Researcher: The starting design is an antibody Fv against the transcriptional regulatory protein prrA from Mycobacterium kansasii.

Target: MVETGRRRASINGIEIQLTRREFDLLAVLAQHATEILSRARLLELVWGNSHFAADTRVVDAFIDSVRSKLDLVCGPRLLHTVPSAGFVLRVQQ

Starting design: VH: EVKLVESGGGLVQPGGSRKLSCAASGFTFSGVEMAWVRQAPGKGPEWVAFISRDSENKYYADTVTGRFTISRENAKNTLYLEMSSLRSEDTAMYYCARTKPFEGPFSPYSYWGQGTSVTVSS VL: DVVMTQTPLSLPVSLGDQASISCRSSQSLNQYDDDDYLHWYLQKPGQSPKLLIYKASNRFSGVPDRFSGSGSGTDFTLKISRVEAEDLGVYFCSQNILNPLTFGGGTKLEIK

Here is the predicted structure of the unmutated complex.
């Protein structure tokens, strides 16, 4: 559950504590649930088309941080890496 | 109690190889990012390599790229650094370090081992 | 590479003095998030570095409140309100948001 207007995220009623950019990243992934988003696309959607968009390591760091927080709560993975393609938020059964 | 214990250092000839190990205990090893940082005598620390929780992301300093490989075995609570083509400028104390868990991205290195010394001498 | 410049290189003090150490980054450390990804470490003689302050102003667990960090963007300061013998050693600032991670050259806090 991502409440964009209140900038709050929860899973099964448990609030997840996210920084501003972590929240923005999760919100974008949730808005595109089941769609694979590339590192370049995530840089654009979360950080914009500004002069800072060249460093994809930033995406990896924020993805790893958000994933670790989600995994702590739900155990089963919601945030998945698709090798060479990017990242996707989807429920893995 | 968080503990990080490095091993595998010693004297090595230029061009030689070494594999360093870091044994971790007192925390959930698979839940944290890990790094190697080295410190030459009389100098400040120099970051060497970084590895994500699941080994999906590995990053290296330019000074070691192509020569060093970071890896981890989460089942054994162990971090590794494989070093090859060693040079005199690689002489340093090598520390393993873990990030502060759940602090967000780019978390600081909250615990460091005591280090293992690598001396590259002809 | 992001250059971290520390001043002074050596800081002789008497016990009980206030000490102030400066760290300047060649690039802003809050480019990708609101936080400043500047950290302070203390390396006591014969020991590995230990985290003191993270994200510019947050004291790590067990760090006495006589240590405080301040600053933003490119200019940061570590202050020690009353220097004690256990505070002696080399202080390093570090940034880890810009690739590659870099450390300052260190400031040695020592007795006059």
């Amino acid at each position: 559950m991502v409440e964009t207007g209140r900038r709050r995220a929860s899973i099964n009623g448990i609030e997840i504590q996210l920084t501003r950019r972590e929240f923005d990243l999760l919100a974008v992934l949730a808005q595109h649930a089941t769609e694979i988003l590339s590192r370049a696309r995530l840089l654009e959607l979360v950080w914009g088309n500004s002069h800072f968009a060249a460093d994809t390591r930033v995406v990896d760091a924020f993805i790893d941080s958000v994933r670790s927080k989600l995994d702590l709560v739900c155990g089963p993975r919601l945030l998945h890496t698709v090798p060479s393609a990017g990242f996707v938020l989807r429920v893995q059964q | 109690e968080v503990k990080l214990v490095e091993s595998g250092g010693g004297l090595v000839q230029p061009g030689g190889s070494r594999k360093l190990s870091c044994a971790a205990s007192g925390f959930t090893f698979s839940g944290v990012e890990m790094a190697w940082v080295r410190q030459a005598p009389g100098k400040g620390p120099e970051w060497v390599a970084f590895i994500s929780r699941d080994s999906e992301n590995k990053y290296y300093a330019d000074t070691v790229t192509g020569r060093f490989t970071i890896s981890r075995e989460n089942a054994k609570n162990t971090l590794y650094l494989e070093m090859s083509s060693l040079r005199s400028e690689d002489t340093a104390m090598y520390y393993c370090a873990r990030t502060k868990p759940f602090e967000g991205p780019f978390s600081p290195y909250s615990y460091w081992g005591q280090g293992t010394s690598v001396t590259v001498s002809s | 590479d992001v250059v971290m410049t520390q001043t002074p290189l050596s800081l002789p003090v008497s016990l009980g003095d206030q000490a102030s150490i400066s760290c300047r980054s060649s690039q802003s450390l809050n480019q990708y998030d609101d936080d400043d990804y500047l950290h302070w470490y203390l390396q006591k003689p014969g020991q590995s570095p230990k985290l003191l302050i993270y994200k510019a102003s947050n004291r790590f667990s067990g760090v006495p409140d006589r240590f405080s960090g301040s600053g933003s963007g490119t200019d940061f300061t570590l202050k020690i309100s009353r220097v004690e013998a256990e505070d002696l050693g080399v202080y390093f600032c570090s940034q880890n948001i810009l690739n590659p991670l870099t450390f300052g050259g260190g400031t040695k806090l020592e007795i006059k």

How does it sit?

Modeller: The complexes are computed models, so every structure and binding outcome is predicted rather than measured. HC and LC mark the binder's heavy and light chains, numbered sequentially rather than by an antibody scheme.

HC Pro105 and Phe106 cover target Ala61 and Phe62, while HC Phe102 reaches target Leu72. HC Asp54 and Glu56 form salt bridges with target Arg67, and HC Glu33 lies near target Asp64. LC Tyr32, Asp33 and Asp34 meet the surface around target Thr19, Arg20, Arg21 and Trp47. Each round mutates the best design so far, the template.

Researcher: Is a variant with HC Arg53 to Gly and HC Phe106 to Trp worse at binding than the template?

Modeller: Yes, it is predicted to be worse. HC Arg53 rests on target Ser68, and HC Phe106 on target Arg57, Val58, Ala61 and Phe62. Glycine removes a side chain and tryptophan adds bulk, but the variant has no reliable pose to show which matters.

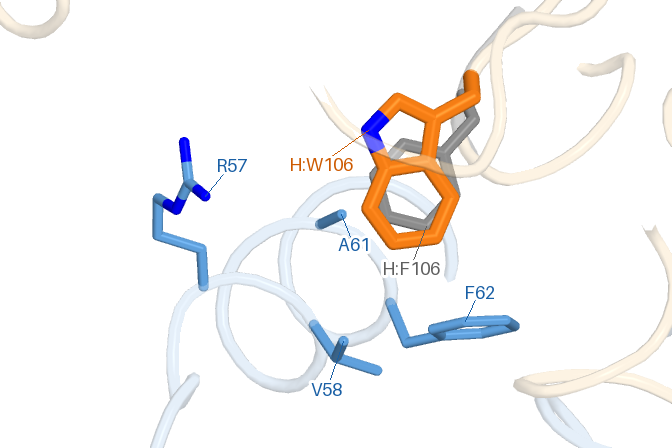
HC Phe106 to Trp, with the old side chain gray, the new one orange, and target Arg57, Val58, Ala61 and Phe62 blue. Here and below, any dashes link polar atoms that lie close in one sampled model; only those that persist from model to model count as bonds in the text.

Researcher: If we swap in HC Arg53 to Asp and HC Pro105 to Phe, does the binder hold on differently?

Modeller: Yes, it is predicted to lose hold. HC Pro105 nestles against target Glu22, Ala61, Phe62 and Ser65. A large ring may not fit there, or the charge reversal near target Ser68 may hurt; the new placement is uncertain.

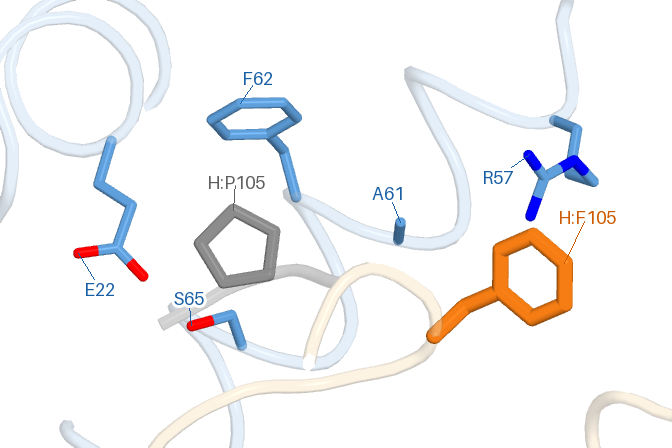
HC Pro105 to Phe, overlaid on the template's pose, near target Glu22, Ala61, Phe62 and Ser65.

Researcher: Say we introduce HC Phe102 to Leu and LC Asn96 to Asp. Gain, loss or no real change?

Modeller: A predicted loss. HC Phe102 leans on target Leu72, and LC Asn96 grazes target Arg57. Leucine offers less packing surface, though without a dependable pose that explanation is tentative.

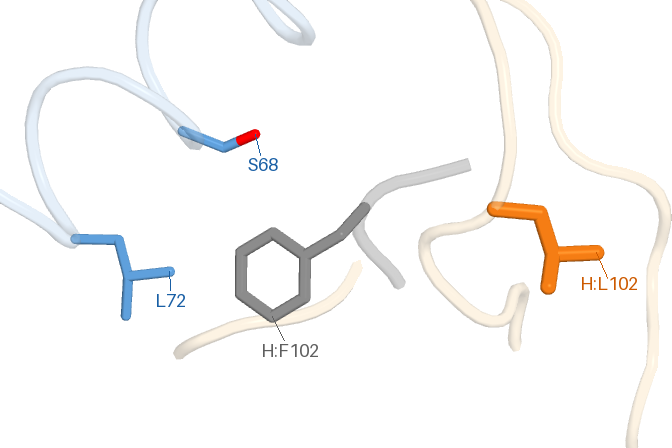
HC Phe102 to Leu, overlaid on the template's pose, beside target Ser68 and Leu72.

Researcher: Do HC Phe106 to Leu and LC Tyr32 to Lys undermine what the template does well?

Modeller: Yes, predicted binding suffers. LC Tyr32 lies against target Phe52 and Val58, and its backbone hydrogen-bonds to target Trp47. Both mutations take aromatic rings off hydrophobic surface, a plausible cost, although the new contacts are unresolved.

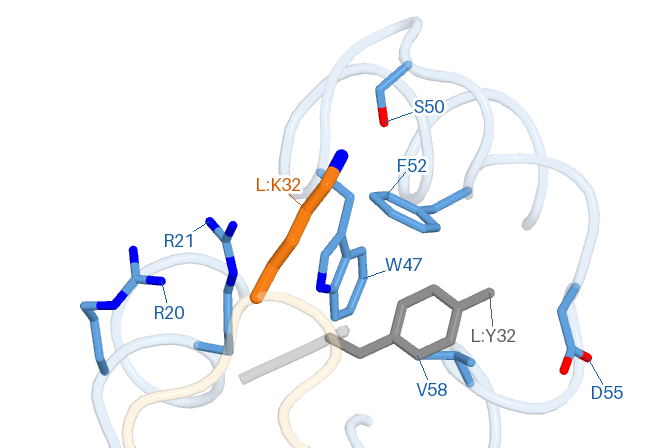
LC Tyr32 to Lys, overlaid on the template's pose, near target Trp47, Phe52 and Val58.

Researcher: Is binding worse with HC Asn57 to Asp and HC Phe106 to Trp?

Modeller: Yes, it is computed to be worse. HC Asn57 touches target Asp60 and hydrogen-bonds to target Asp64, so aspartate may be repelled. Tryptophan may also crowd its site. No trustworthy pose emerges.

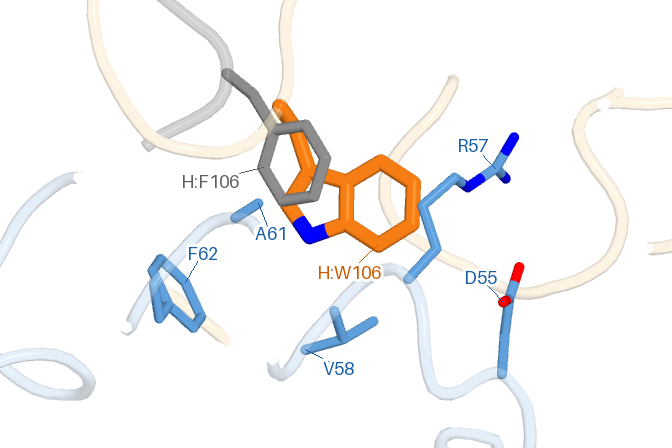
HC Phe106 to Trp beside target Arg57, Val58, Ala61 and Phe62.

Researcher: With HC Glu33 to Arg and LC Asn99 to Gly, does the hold change?

Modeller: Yes, it is predicted to hold better, and this becomes the template. HC Arg33 forms a salt bridge with target Asp64, where glutamate puts like charges together. LC position 99 only skims the target either way, so the charge reversal is the likelier cause, though it is not isolated. HC Phe102 also gains target Ser68, while HC Pro105 and Phe106 lose some packing.

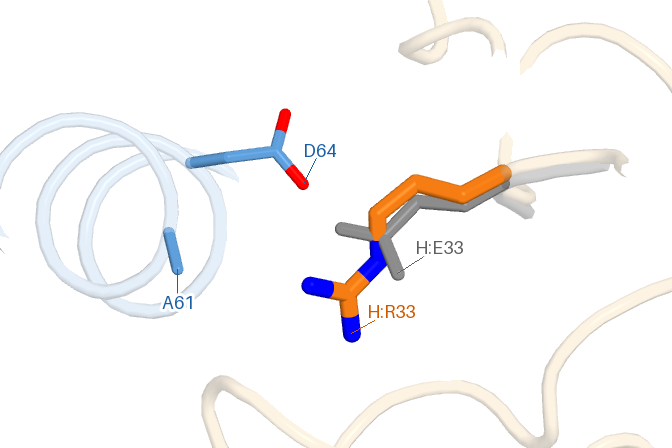
HC Glu33 to Arg beside target Ala61 and Asp64.

Researcher: Suppose we make HC Tyr59 to Phe and HC Pro105 to Arg. Gain, loss or neither?

Modeller: A large predicted loss. Phenylalanine lacks the hydroxyl for HC Tyr59's hydrogen bond to target Asp60, and arginine brings bulk and charge where proline meets target Ala61 and Phe62. Either could hurt, and the variant cannot be placed reliably.

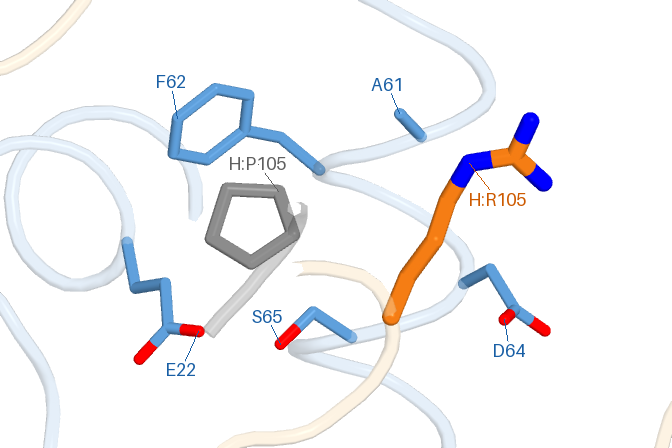
HC Pro105 to Arg near target Ala61, Phe62 and Ser65.

Researcher: Do HC Gly104 to Leu and HC Pro105 to Tyr undermine the template?

Modeller: Yes, severely, in the prediction. HC Gly104 just brushes target Glu22 and Ser65, but glycine and proline often set a loop's shape. Larger replacements may distort this loop, although its new position is unclear.

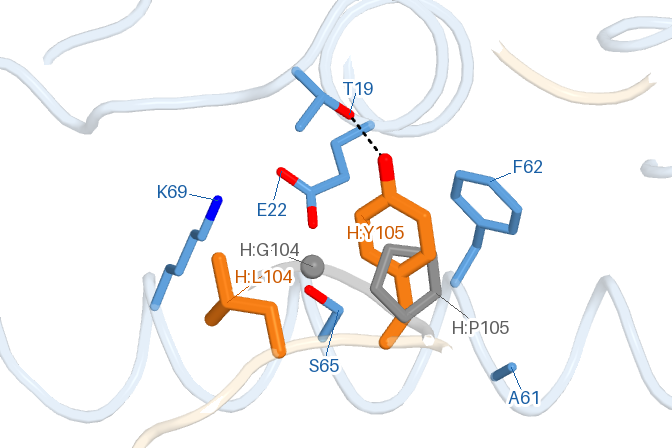
HC Gly104 to Leu and Pro105 to Tyr near target Glu22, Ala61, Phe62 and Ser65.

Researcher: Is a variant with LC Asp33 to His and LC Asp34 to Arg a worse binder?

Modeller: Yes, it is predicted to be far worse. LC Asp33 hydrogen-bonds to target Thr19 and the backbone of target Arg21, while LC Asp34 pairs with target Arg20. No convincing pose emerges, perhaps because this basic patch loses its acidic partners and faces a positive charge.

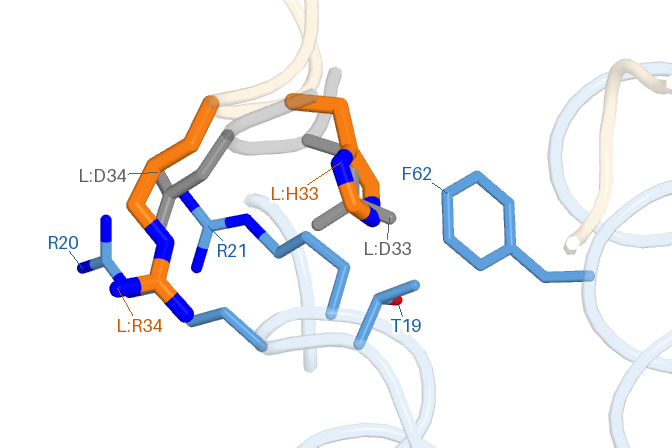
LC Asp33 to His and Asp34 to Arg, overlaid on the template's pose, near target Thr19, Arg20 and Arg21.

Researcher: If we swap in HC Tyr59 to Leu and HC Pro105 to Phe, is the grip any different?

Modeller: Yes, the predicted grip is far weaker. Leucine cannot supply tyrosine's hydrogen bond to target Asp60, and a bulky residue again replaces proline against target Ala61 and Phe62. The pose is too uncertain to say more.

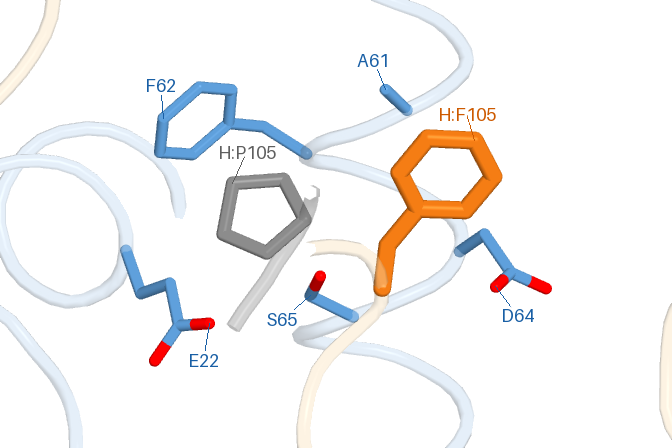
HC Pro105 to Phe near target Ala61, Phe62 and Ser65.

Researcher: Say we introduce HC Phe102 to Tyr and LC Asp35 to Leu. Gain, loss or no change?

Modeller: A predicted gain, and both carry forward. HC Tyr102 keeps the ring's packing against target Ser68 and Leu72. LC Leu35 settles onto target Thr19, which aspartate hardly reaches, plausibly because leucine suits threonine's methyl group. LC Tyr32 adds a backbone hydrogen bond to target Arg21, while LC Asp34 loses packing against target Arg20. Either mutation may supply the gain.

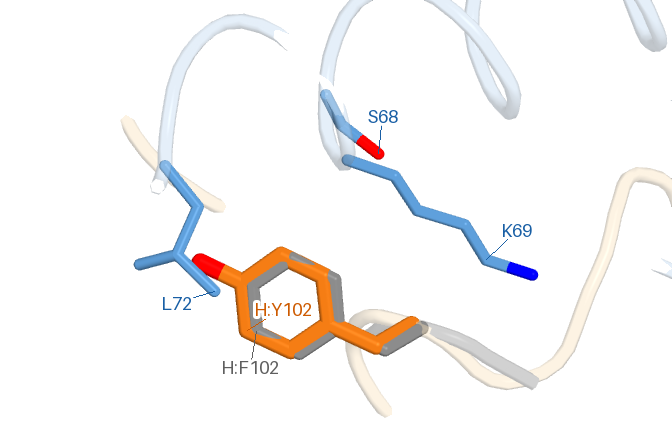
HC Phe102 to Tyr beside target Ser68, Lys69 and Leu72.

Researcher: Do LC Gly99 to Asn and LC Pro100 to Ile undermine that template?

Modeller: No, they are predicted to build on it, giving a new template with the original asparagine restored. Both positions have only glancing contacts before and after, which do not explain the gain. Elsewhere, HC Arg53 trades a salt bridge with target Asp71 for a hydrogen bond to target Asp64's backbone, LC Asp34 regains its packing, and HC Glu56 loses its bonds to target Arg67 and Thr81.

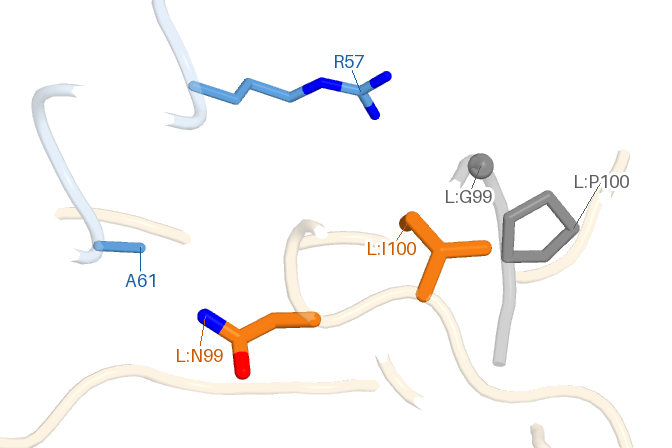
LC Gly99 to Asn and Pro100 to Ile near target Arg57 and Ala61, with the old binder overlaid on the new pose.

Researcher: Is binding worse with HC Arg33 to Ile and LC Leu35 to Arg?

Modeller: Yes, as modelled. HC Ile33 cannot form the salt bridge to target Asp64, and LC Arg35 scarcely meets target Thr19. LC Asp34 also loses its bridge to target Arg20, possibly disturbed by the neighbouring positive charge.

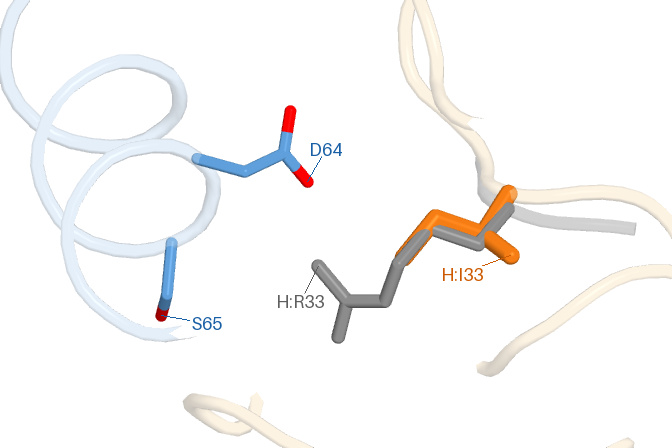
HC Arg33 to Ile beside target Asp64 and Ser65.

Researcher: With HC Pro105 to Ala and LC Asp34 to Asn, does it hold on differently?

Modeller: Yes, it is predicted to hold far less well. HC Ala105 still covers target Ala61 and Phe62, and its backbone hydrogen-bonds to target Ser65. Neutral LC Asn34 gives up the salt bridge and packing with target Arg20. That looks costly, though losing proline's rigidity may matter too.

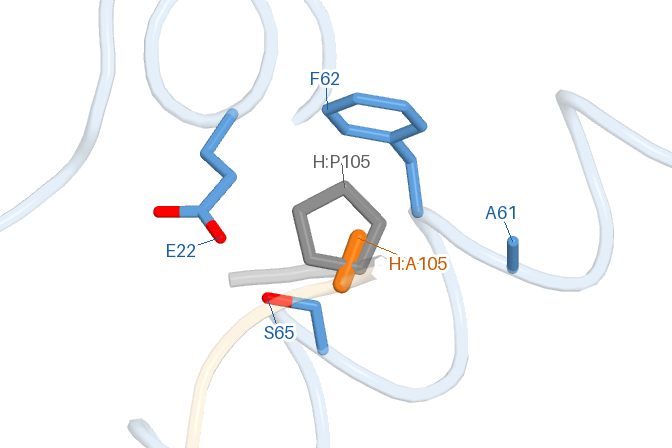
HC Pro105 to Ala near target Ala61, Phe62 and Ser65.

Researcher: Suppose we make HC Tyr102 to His and LC Tyr32 to Glu. Gain, loss or neither?

Modeller: A large predicted loss. HC His102 still meets target Ser68 and Leu72. LC Glu32 gains a salt bridge to target Arg21 and a hydrogen bond to target Ser50, but loses tyrosine's contacts with target Trp47 and Val58. The new polar bonds apparently cannot make up for what the tyrosines provide.

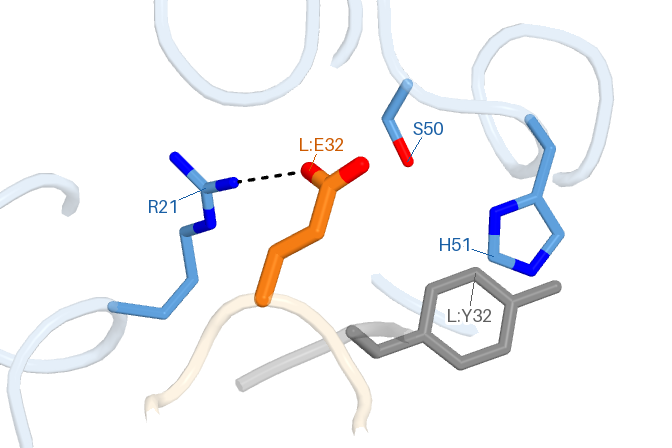
LC Tyr32 to Glu near target Arg21, Ser50 and His51, with the old binder overlaid on the new pose.

Researcher: Do HC Arg33 to Lys and LC Leu98 to Thr undermine the template?

Modeller: No, the variant is predicted to keep pace, and the template stays. HC Lys33 only grazes target Asp64, and LC Thr98 loses leucine's close fit against target Val58. Positive charge near that aspartate may suffice without a direct salt bridge.

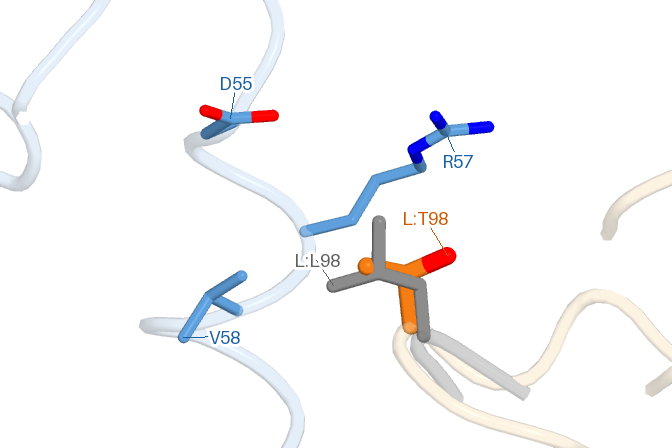
LC Leu98 to Thr beside target Asp55, Arg57 and Val58.

Researcher: Is a variant with HC Asp54 to Tyr and LC Asp33 to Ser worse?

Modeller: Yes, its predicted binding is worse. HC Asp54 by now only skims target Arg67, and tyrosine finds no lasting contact. LC Ser33 loses aspartate's hydrogen bonds to target Thr19 and Arg21 and most of its packing, the likelier cost.

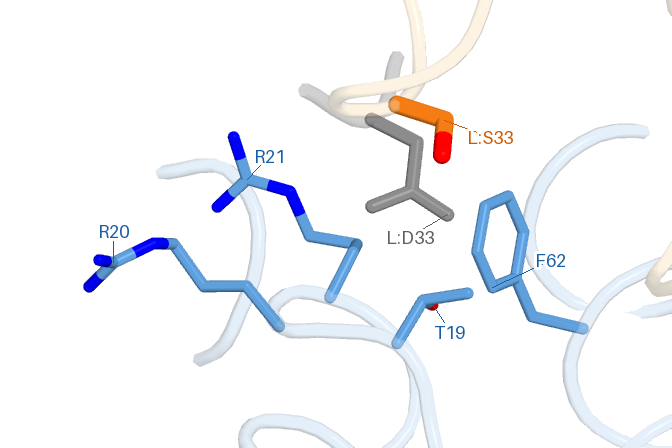
LC Asp33 to Ser near target Thr19, Arg21 and Phe62.

Researcher: If we swap in HC Phe106 to Trp and LC Tyr37 to Leu, does the hold change?

Modeller: Yes, the predicted hold drops sharply. HC Trp106 keeps target Ala61 and Phe62 and adds target Val58, while LC Leu37 loses only a faint touch on target Thr19. These contacts do not explain so large a drop.

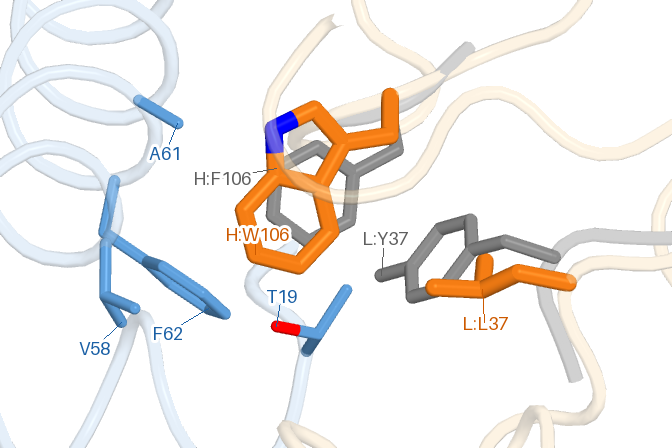
HC Phe106 to Trp and LC Tyr37 to Leu near target Thr19, Val58, Ala61 and Phe62.

Researcher: Which design is best overall?

Modeller: The template carrying HC Glu33 to Arg, HC Phe102 to Tyr, LC Asp35 to Leu and LC Pro100 to Ile. It is predicted to bind far better than the start, with a confidently modelled interface.

Final design: VH: EVKLVESGGGLVQPGGSRKLSCAASGFTFSGVRMAWVRQAPGKGPEWVAFISRDSENKYYADTVTGRFTISRENAKNTLYLEMSSLRSEDTAMYYCARTKPYEGPFSPYSYWGQGTSVTVSS VL: DVVMTQTPLSLPVSLGDQASISCRSSQSLNQYDDLDYLHWYLQKPGQSPKLLIYKASNRFSGVPDRFSGSGSGTDFTLKISRVEAEDLGVYFCSQNILNILTFGGGTKLEIK

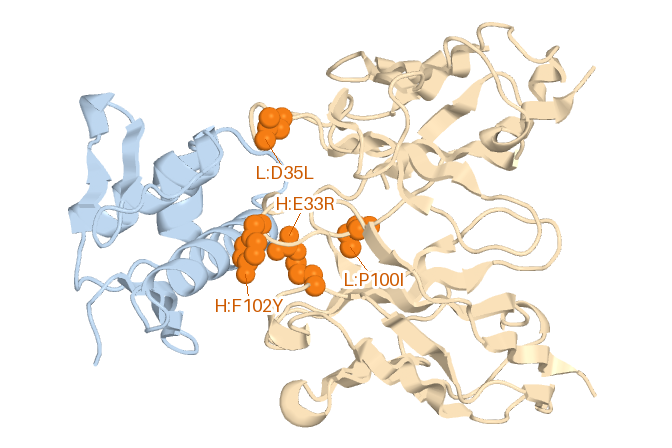
The whole final complex, with the target pale blue, the binder pale orange and side chains that differ from the start as orange spheres.

Researcher: What does this target want from a binder?

Modeller: The predictions favor matched charges around a snug hydrophobic centre. Target Asp64 suits a positive residue at HC 33, with HC Arg53 also bridging to it. The target's Thr19 to Arg21 stretch suits aspartates at LC 33 and 34, with leucine at LC 35. HC Pro105 and Phe106 cover target Ala61 and Phe62, flanked by aromatic rings: HC Tyr102 on target Ser68 and Leu72, and LC Tyr32 on target Val58.

The predictions disfavor acids facing target Asp60 and Asp64, added positive charge near target Arg20, and charged replacements for LC Tyr32. Every variant replacing HC Pro105 or Phe106 also fares worse, whether the side chain grows or shrinks. Because the mutations come in pairs, each single-position preference remains an inference.